# Designing a minibinder against a bacterial DNA repair methyltransferase

A leucine stands out from a loop at this site on bacterial methylated-DNA--[protein]-cysteine S-methyltransferase, a nonpolar side chain with several arginines and a short helix nearby. The binder is a helical protein of 64 residues. Every structure and every effect on binding described here comes from a computational model, and none has been measured.

Target: MLGCITFIKNVKKNSFAERVRDAVRQIPRGETRSYREVARAIGHPGAARAVGTVMKNNHDLSVPCHRVIRANGEIGGFNRGGSEAKKKLLKLESAI

Starting binder: QSLSELEKRFEELSKKYLKNGSKKIRRIVRQYRREVRKLRKNGKSPERLRDILEQVLIMAESMQ

The predicted pose of the binder on its target:
């Protein structure tokens, strides 16, 4: 009885994309993480590019995609107004 | 800037673009108005609403 409901919830909650979004939601205002750090945090340390793809395709405004930057400190892209908008958001949050 | 000031700016910007914006811009503004109302209705934290309003306002500035 319980196994069927638990299985359905686990499959939906544990998708790679949803794990990425959940990890990014945990980044506080005023902080950043690298794509690599996010990948590592969700147990996929080689998946930094895949994390970037999830962020690029993300349309959920509750996910603070602008807080994920490149490991070398470069801002990177942002699907909500480009790197200039991302930089402005990070400066507004005192994250950079 | 306070959350209430951000909400006022969002409402003013939304009215402006809904009245005078292109078809594409009006569609985007309606989408974001729906998302903001959804967050208010669900009782989401003020910090989450602030994050979203700031994203929308800065993206809108980049469109000008």
């Amino acid at each position: 009885m319980l196994g069927c409901i638990t299985f359905i919830k686990n499959v939906k909650k544990n998708s790679f994309a949803e794990r990425v979004r959940d990890a990014v939601r945990q980044i506080p205002r005023g902080e950043t993480r690298s794509y690599r750090e996010v990948a590592r945090a969700i147990g996929h340390p080689g998946a930094a590019r895949a994390v970037g793809t999830v962020m690029k395709n993300n349309h959920d405004l509750s996910v603070p995609c602008h807080r994920v930057i490149r490991a070398n400190g470069e801002i990177g892209g942002f699907n909500r107004g480009g790197s200039e908008a991302k930089k402005k958001l990070l400066k507004l949050e005192s994250a950079i | 800037q306070s959350l209430s000031e951000l909400e006022k700016r969002f409402e003013e910007l939304s009215k402006k673009y809904l009245k005078n914006g292109s078809k594409k811009i009006r569609r985007i503004v309606r989408q974001y108005r729906r998302e903001v109302r959804k967050l208010r209705k669900n009782g989401k934290s003020p910090e989450r609403l602030r994050d979203i309003l700031e994203q929308v306002l800065i993206m809108a500035e980049s469109m000008q």

The binder starts with Tyr32 of its second helix against that leucine, the target's Leu61. Its third helix makes the other main contacts, reaching the target's Arg29, Arg67, Arg80 and the helix bearing Ala85, Lys88, Leu89 and Leu92. The starting design is the first lead, and each mutant is made from and compared with the current lead.

## The third helix

M59Q is predicted to bind far worse. The binder's Met59 packs against the target's Arg80, whereas with glutamine the model finds no reliable binding arrangement. An arginine has a hydrocarbon stem, which probably suits a thioether better than a polar amide.

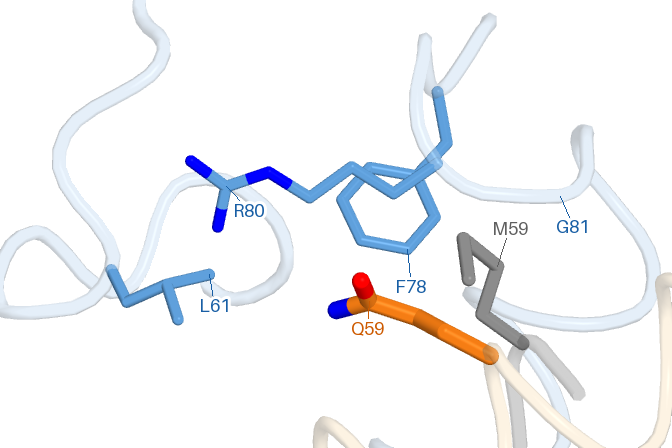
M59Q near the target's Leu61, Phe78 and Arg80, with the old side chain gray, the new one orange and target residues blue. The close-ups each come from a single predicted structure, whose polar contacts are dashed; the text counts only contacts that most of the models share.

With I52E, computed binding drops sharply. The binder's Ile52 rests on the target's Leu61, and the mutant cannot be placed with confidence. Pressing a carboxylate against leucine would strip away its water with little in return.

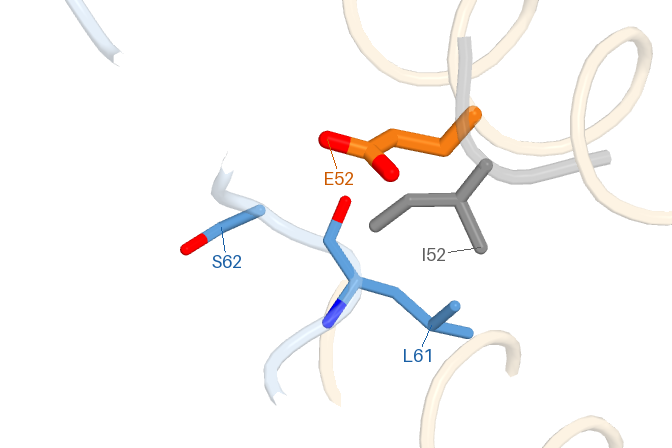
I52E beside the target's Leu61 and Ser62.

R48M with I52V leaves predicted binding about level. Binder position 48 trades a hydrogen bond to the target's Ser62 backbone for packing on that residue, while valine keeps the Leu61 contact. A smaller nonpolar side chain seems acceptable at 52, but neither substitution is kept.

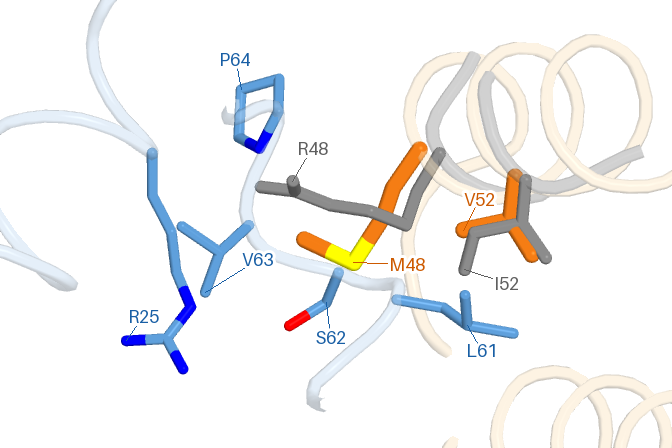
R48M and I52V with the target's Arg25, Leu61 and Ser62.

The predicted effect of I58R is strongly negative. The binder's Ile58 lies against the target's Ala85, Lys88 and Leu89, and arginine leaves no dependable model of the complex. A long cation likely fits badly on a largely nonpolar patch edged by lysine.

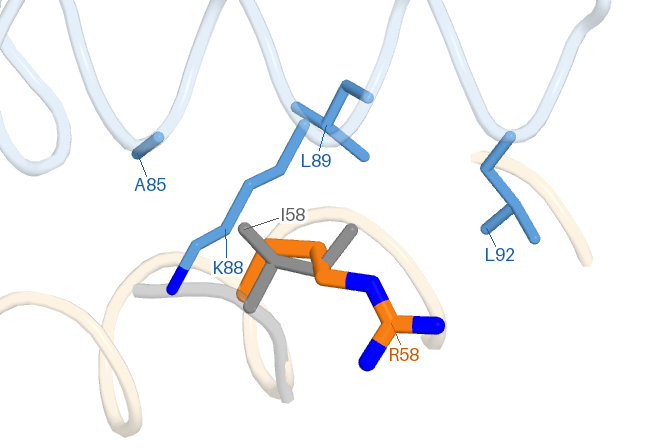
I58R facing the target's Ala85, Lys88 and Leu89.

## Around the leucine loop

E35Q with L39M, both in the binder's second helix, is predicted to bind better and becomes the current lead. Glu35 only grazes the target's Leu61, but Gln35 packs on it and hydrogen-bonds to the backbone of His59 and Leu61. An amide can donate hydrogen bonds, which a carboxylate cannot. Met39 brushes the target's Ser62, where leucine had no lasting contact. The binder's Val56 also reaches Leu61, while its Arg48 loses the bond to Ser62. This mutant does not separate the two substitutions' contributions.

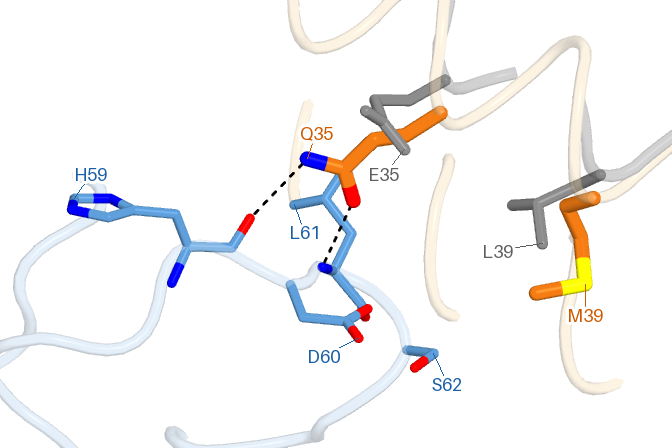
E35Q and L39M along the target's loop from His59 to Ser62.

Computed binding goes down with Q55M. The binder's Gln55 hydrogen-bonds to the target's Leu61 backbone and Arg80, and packs on His66 and Leu89. Methionine packs on Leu61, His66 and Leu89 but makes neither bond, and the binder's Asp51 loses its salt bridge to Arg67. Packing alone appears insufficient here.

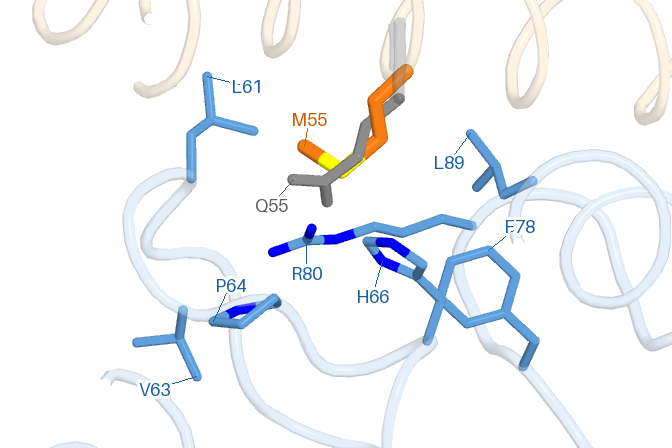
Q55M among the target's Leu61, His66, Arg80 and Leu89.

## Facing Arg29

M39L with E54K is predicted to bind much worse. The binder's Glu54 forms a salt bridge with the target's Arg29 and packs on Leu92. Neither Lys54 nor the restored Leu39 holds a steady contact, and the binder's Asp51 again parts from Arg67.

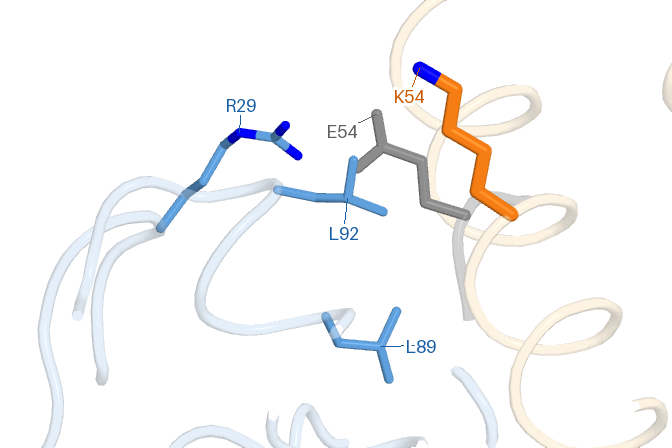
E54K, from the mutant also carrying M39L, near the target's Arg29 and Leu92.

E54K alone also has a negative predicted effect, though a smaller one. The same Arg29 and Leu92 contacts vanish, along with the bond from the binder's Gln55 to the Leu61 backbone. Pairing with Arg29 evidently outweighs any repulsion between Glu54 and the target's Glu93. Since only position 39 distinguishes this mutant from the previous one, methionine there seems more useful than leucine, at least alongside Lys54.

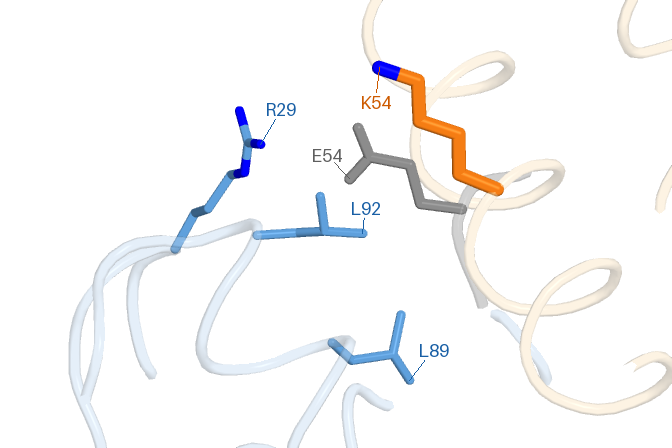
E54K with the target's Arg29, Leu89 and Leu92.

For R50Q with E54A, computed binding falls steeply. The binder's Arg50 only skims the target's Arg29, and Gln50 makes no steady contact. Ala54 gives up the salt bridge and the Leu92 packing, retaining just a light touch on Leu89. A new salt bridge from the binder's Glu61 to Lys88 does not compensate. Losing the acid is a plausible cause, although R50Q may contribute.

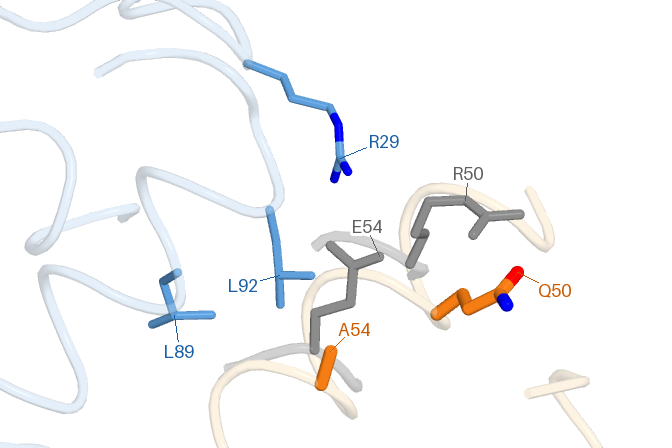
R50Q and E54A near the target's Arg29, Leu89 and Leu92.

## The patch around Ala85

S62Y, near the binder's C-terminus, leaves computed binding essentially unchanged and is not kept. The serine scarcely reaches the target's Gly81 and Ala85. Tyrosine packs on both, plus Glu84 and Lys88, so broader contact brings no evident benefit.

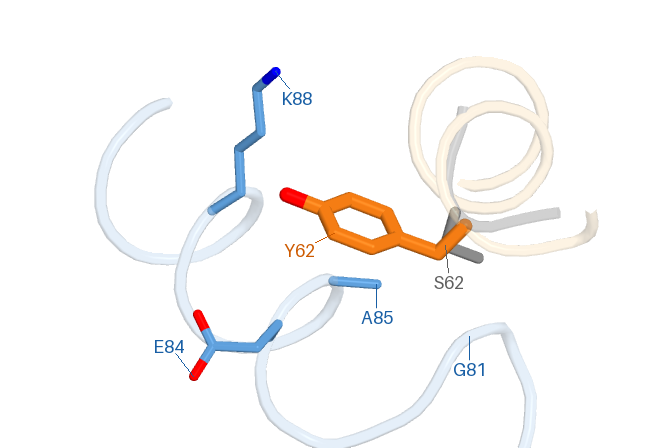
S62Y over the target's Gly81, Glu84, Ala85 and Lys88.

R48P with S62T is predicted to bind worse. The binder's Thr62 packs on the target's Ala85, but Pro48 loses arginine's faint contacts with the target's Arg25 and Ser62, and the binder's Gln35 loses its bond to His59. Proline may disturb the third helix, so threonine's own effect is unclear.

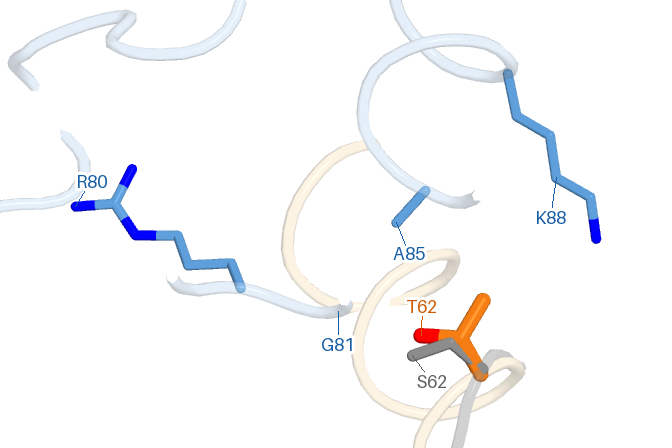
S62T, from the mutant also carrying R48P, beside the target's Gly81, Ala85 and Lys88.

S62V has a large positive predicted effect, and this mutant becomes the current lead. In place of serine's glancing contacts, valine packs on the target's Glu84, Ala85 and Lys88. Farther away, the binder's Arg48 gains a hydrogen bond to the Arg25 backbone. A compact nonpolar group probably fits Ala85 and the neighboring side-chain stems better than a hydroxyl or a bulky ring does.

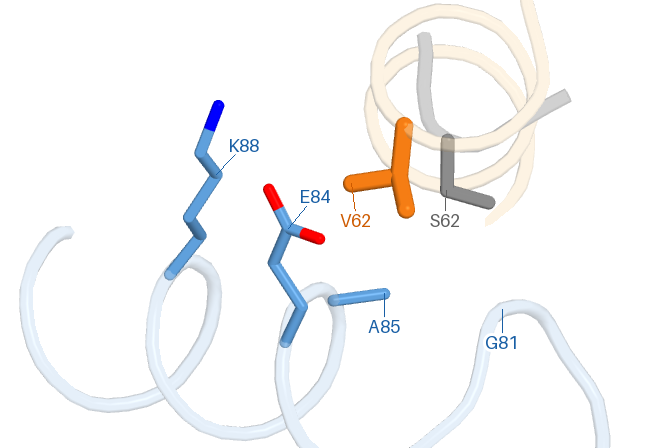
S62V against the target's Glu84, Ala85 and Lys88.

## Between Arg80 and Leu61

Computed binding goes down for R48Y with M59Y. The binder's Tyr59 extends methionine's Arg80 packing to the target's Phe78 and Leu89, and hydrogen-bonds to Arg80. Tyr48, however, loses arginine's bonds to the target backbone at Arg25 and Ser62, and the binder's Gln55 loses its bond to Leu61. Either substitution could be responsible.

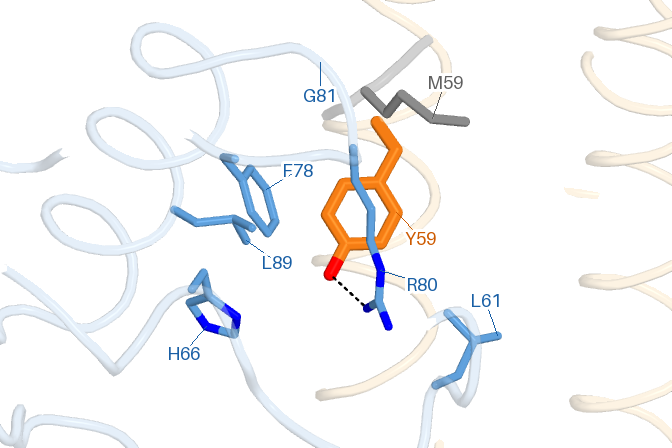
M59Y, from the mutant also carrying R48Y, near the target's Phe78, Arg80 and Leu89.

M59E is predicted to bind far worse. Like methionine, glutamate packs on the target's Arg80, and it adds a salt bridge. Yet the binder's Asp51 loses its pairing with Arg67, and its Arg48 loses the bond to Arg25. Taken with M59Q, this suggests that position 59, close to the target's Phe78, is a poor place for an amide or an acid.

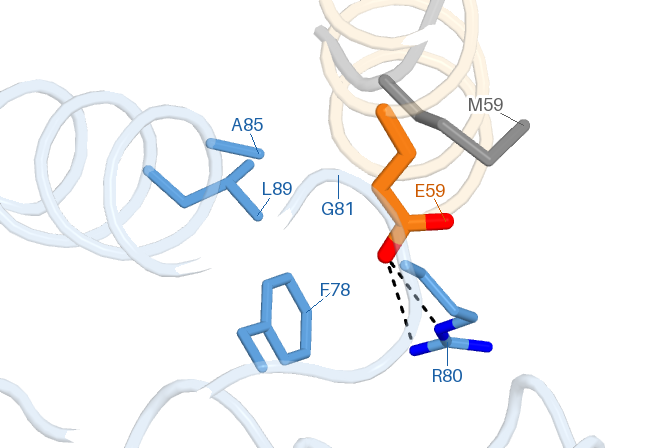
M59E beside the target's Phe78, Arg80 and Leu89.

The predicted effect of Y32D with I52A is positive, making this the current lead. The binder's Asp32 keeps tyrosine's contact with the target's Leu61 and adds a salt bridge to Arg80. Ala52 still packs on Leu61, though it no longer reaches Ser62 as isoleucine did. The binder's Gln35, Met39 and Arg48 gain packing on the target's Asp60, Ser62 and Arg25 respectively, while its Gln55 lets go of Arg80 and Leu89. The new charge pair may help, as may the extra room for the loop, but neither substitution is tested alone.

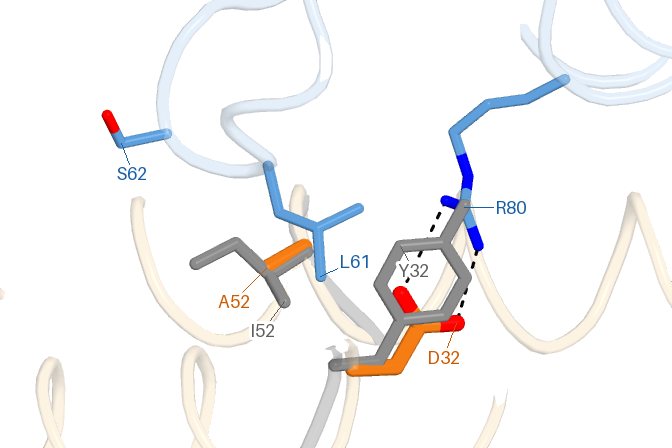
Y32D and I52A around the target's Leu61, Ser62 and Arg80.

E54Y with V56E is predicted to bind worse. The binder's Tyr54 keeps the packing on the target's Leu92 but forfeits the Arg29 salt bridge. Glu56 exchanges valine's contact with Leu61 for a salt bridge to Arg80. Either loss could account for the decline.

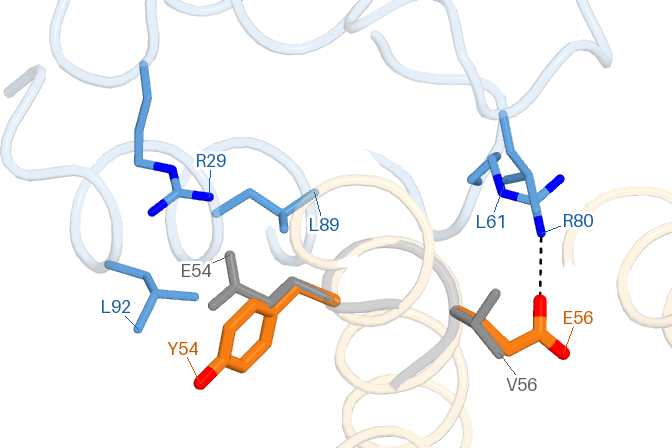
E54Y and V56E with the target's Arg29, Leu61, Arg80 and Leu92.

## The interface as a whole

The best design overall carries Y32D, E35Q, L39M, I52A and S62V. It is predicted to bind far better than the starting design, and its interface is modelled with confidence.

Final binder: QSLSELEKRFEELSKKYLKNGSKKIRRIVRQDRRQVRKMRKNGKSPERLRDALEQVLIMAEVMQ

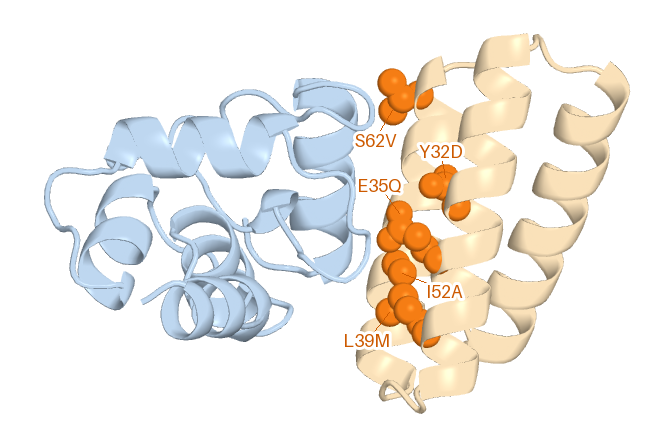
The final complex, with the target pale blue, the binder pale orange and side chains that differ from the start as orange spheres.

The predictions favor a binder that surrounds the target's Leu61 and hydrogen-bonds to its loop. That means modest nonpolar side chains at binder positions 52 and 56, glutamines at 35 and 55 for the backbone, and probably methionine at 39. On the target's Ala85 helix, they favor branched nonpolar residues, isoleucine at binder position 58 and valine at 62.

Among the target's arginines, the favored arrangement has the binder's Glu54 paired with Arg29, Asp51 with Arg29 and Arg67, and Met59 packed on Arg80. The binder's Asp32 and Arg48 meet Arg80 and Arg25, though their separate value is less certain.

The predictions argue against glutamate at binder position 52, arginine at 58, methionine at 55, glutamine or glutamate at 59, and giving up the acid at 54. An added salt bridge to Arg80 is no guarantee of better computed binding: it appears with a gain from position 32, but with losses from 56 and 59.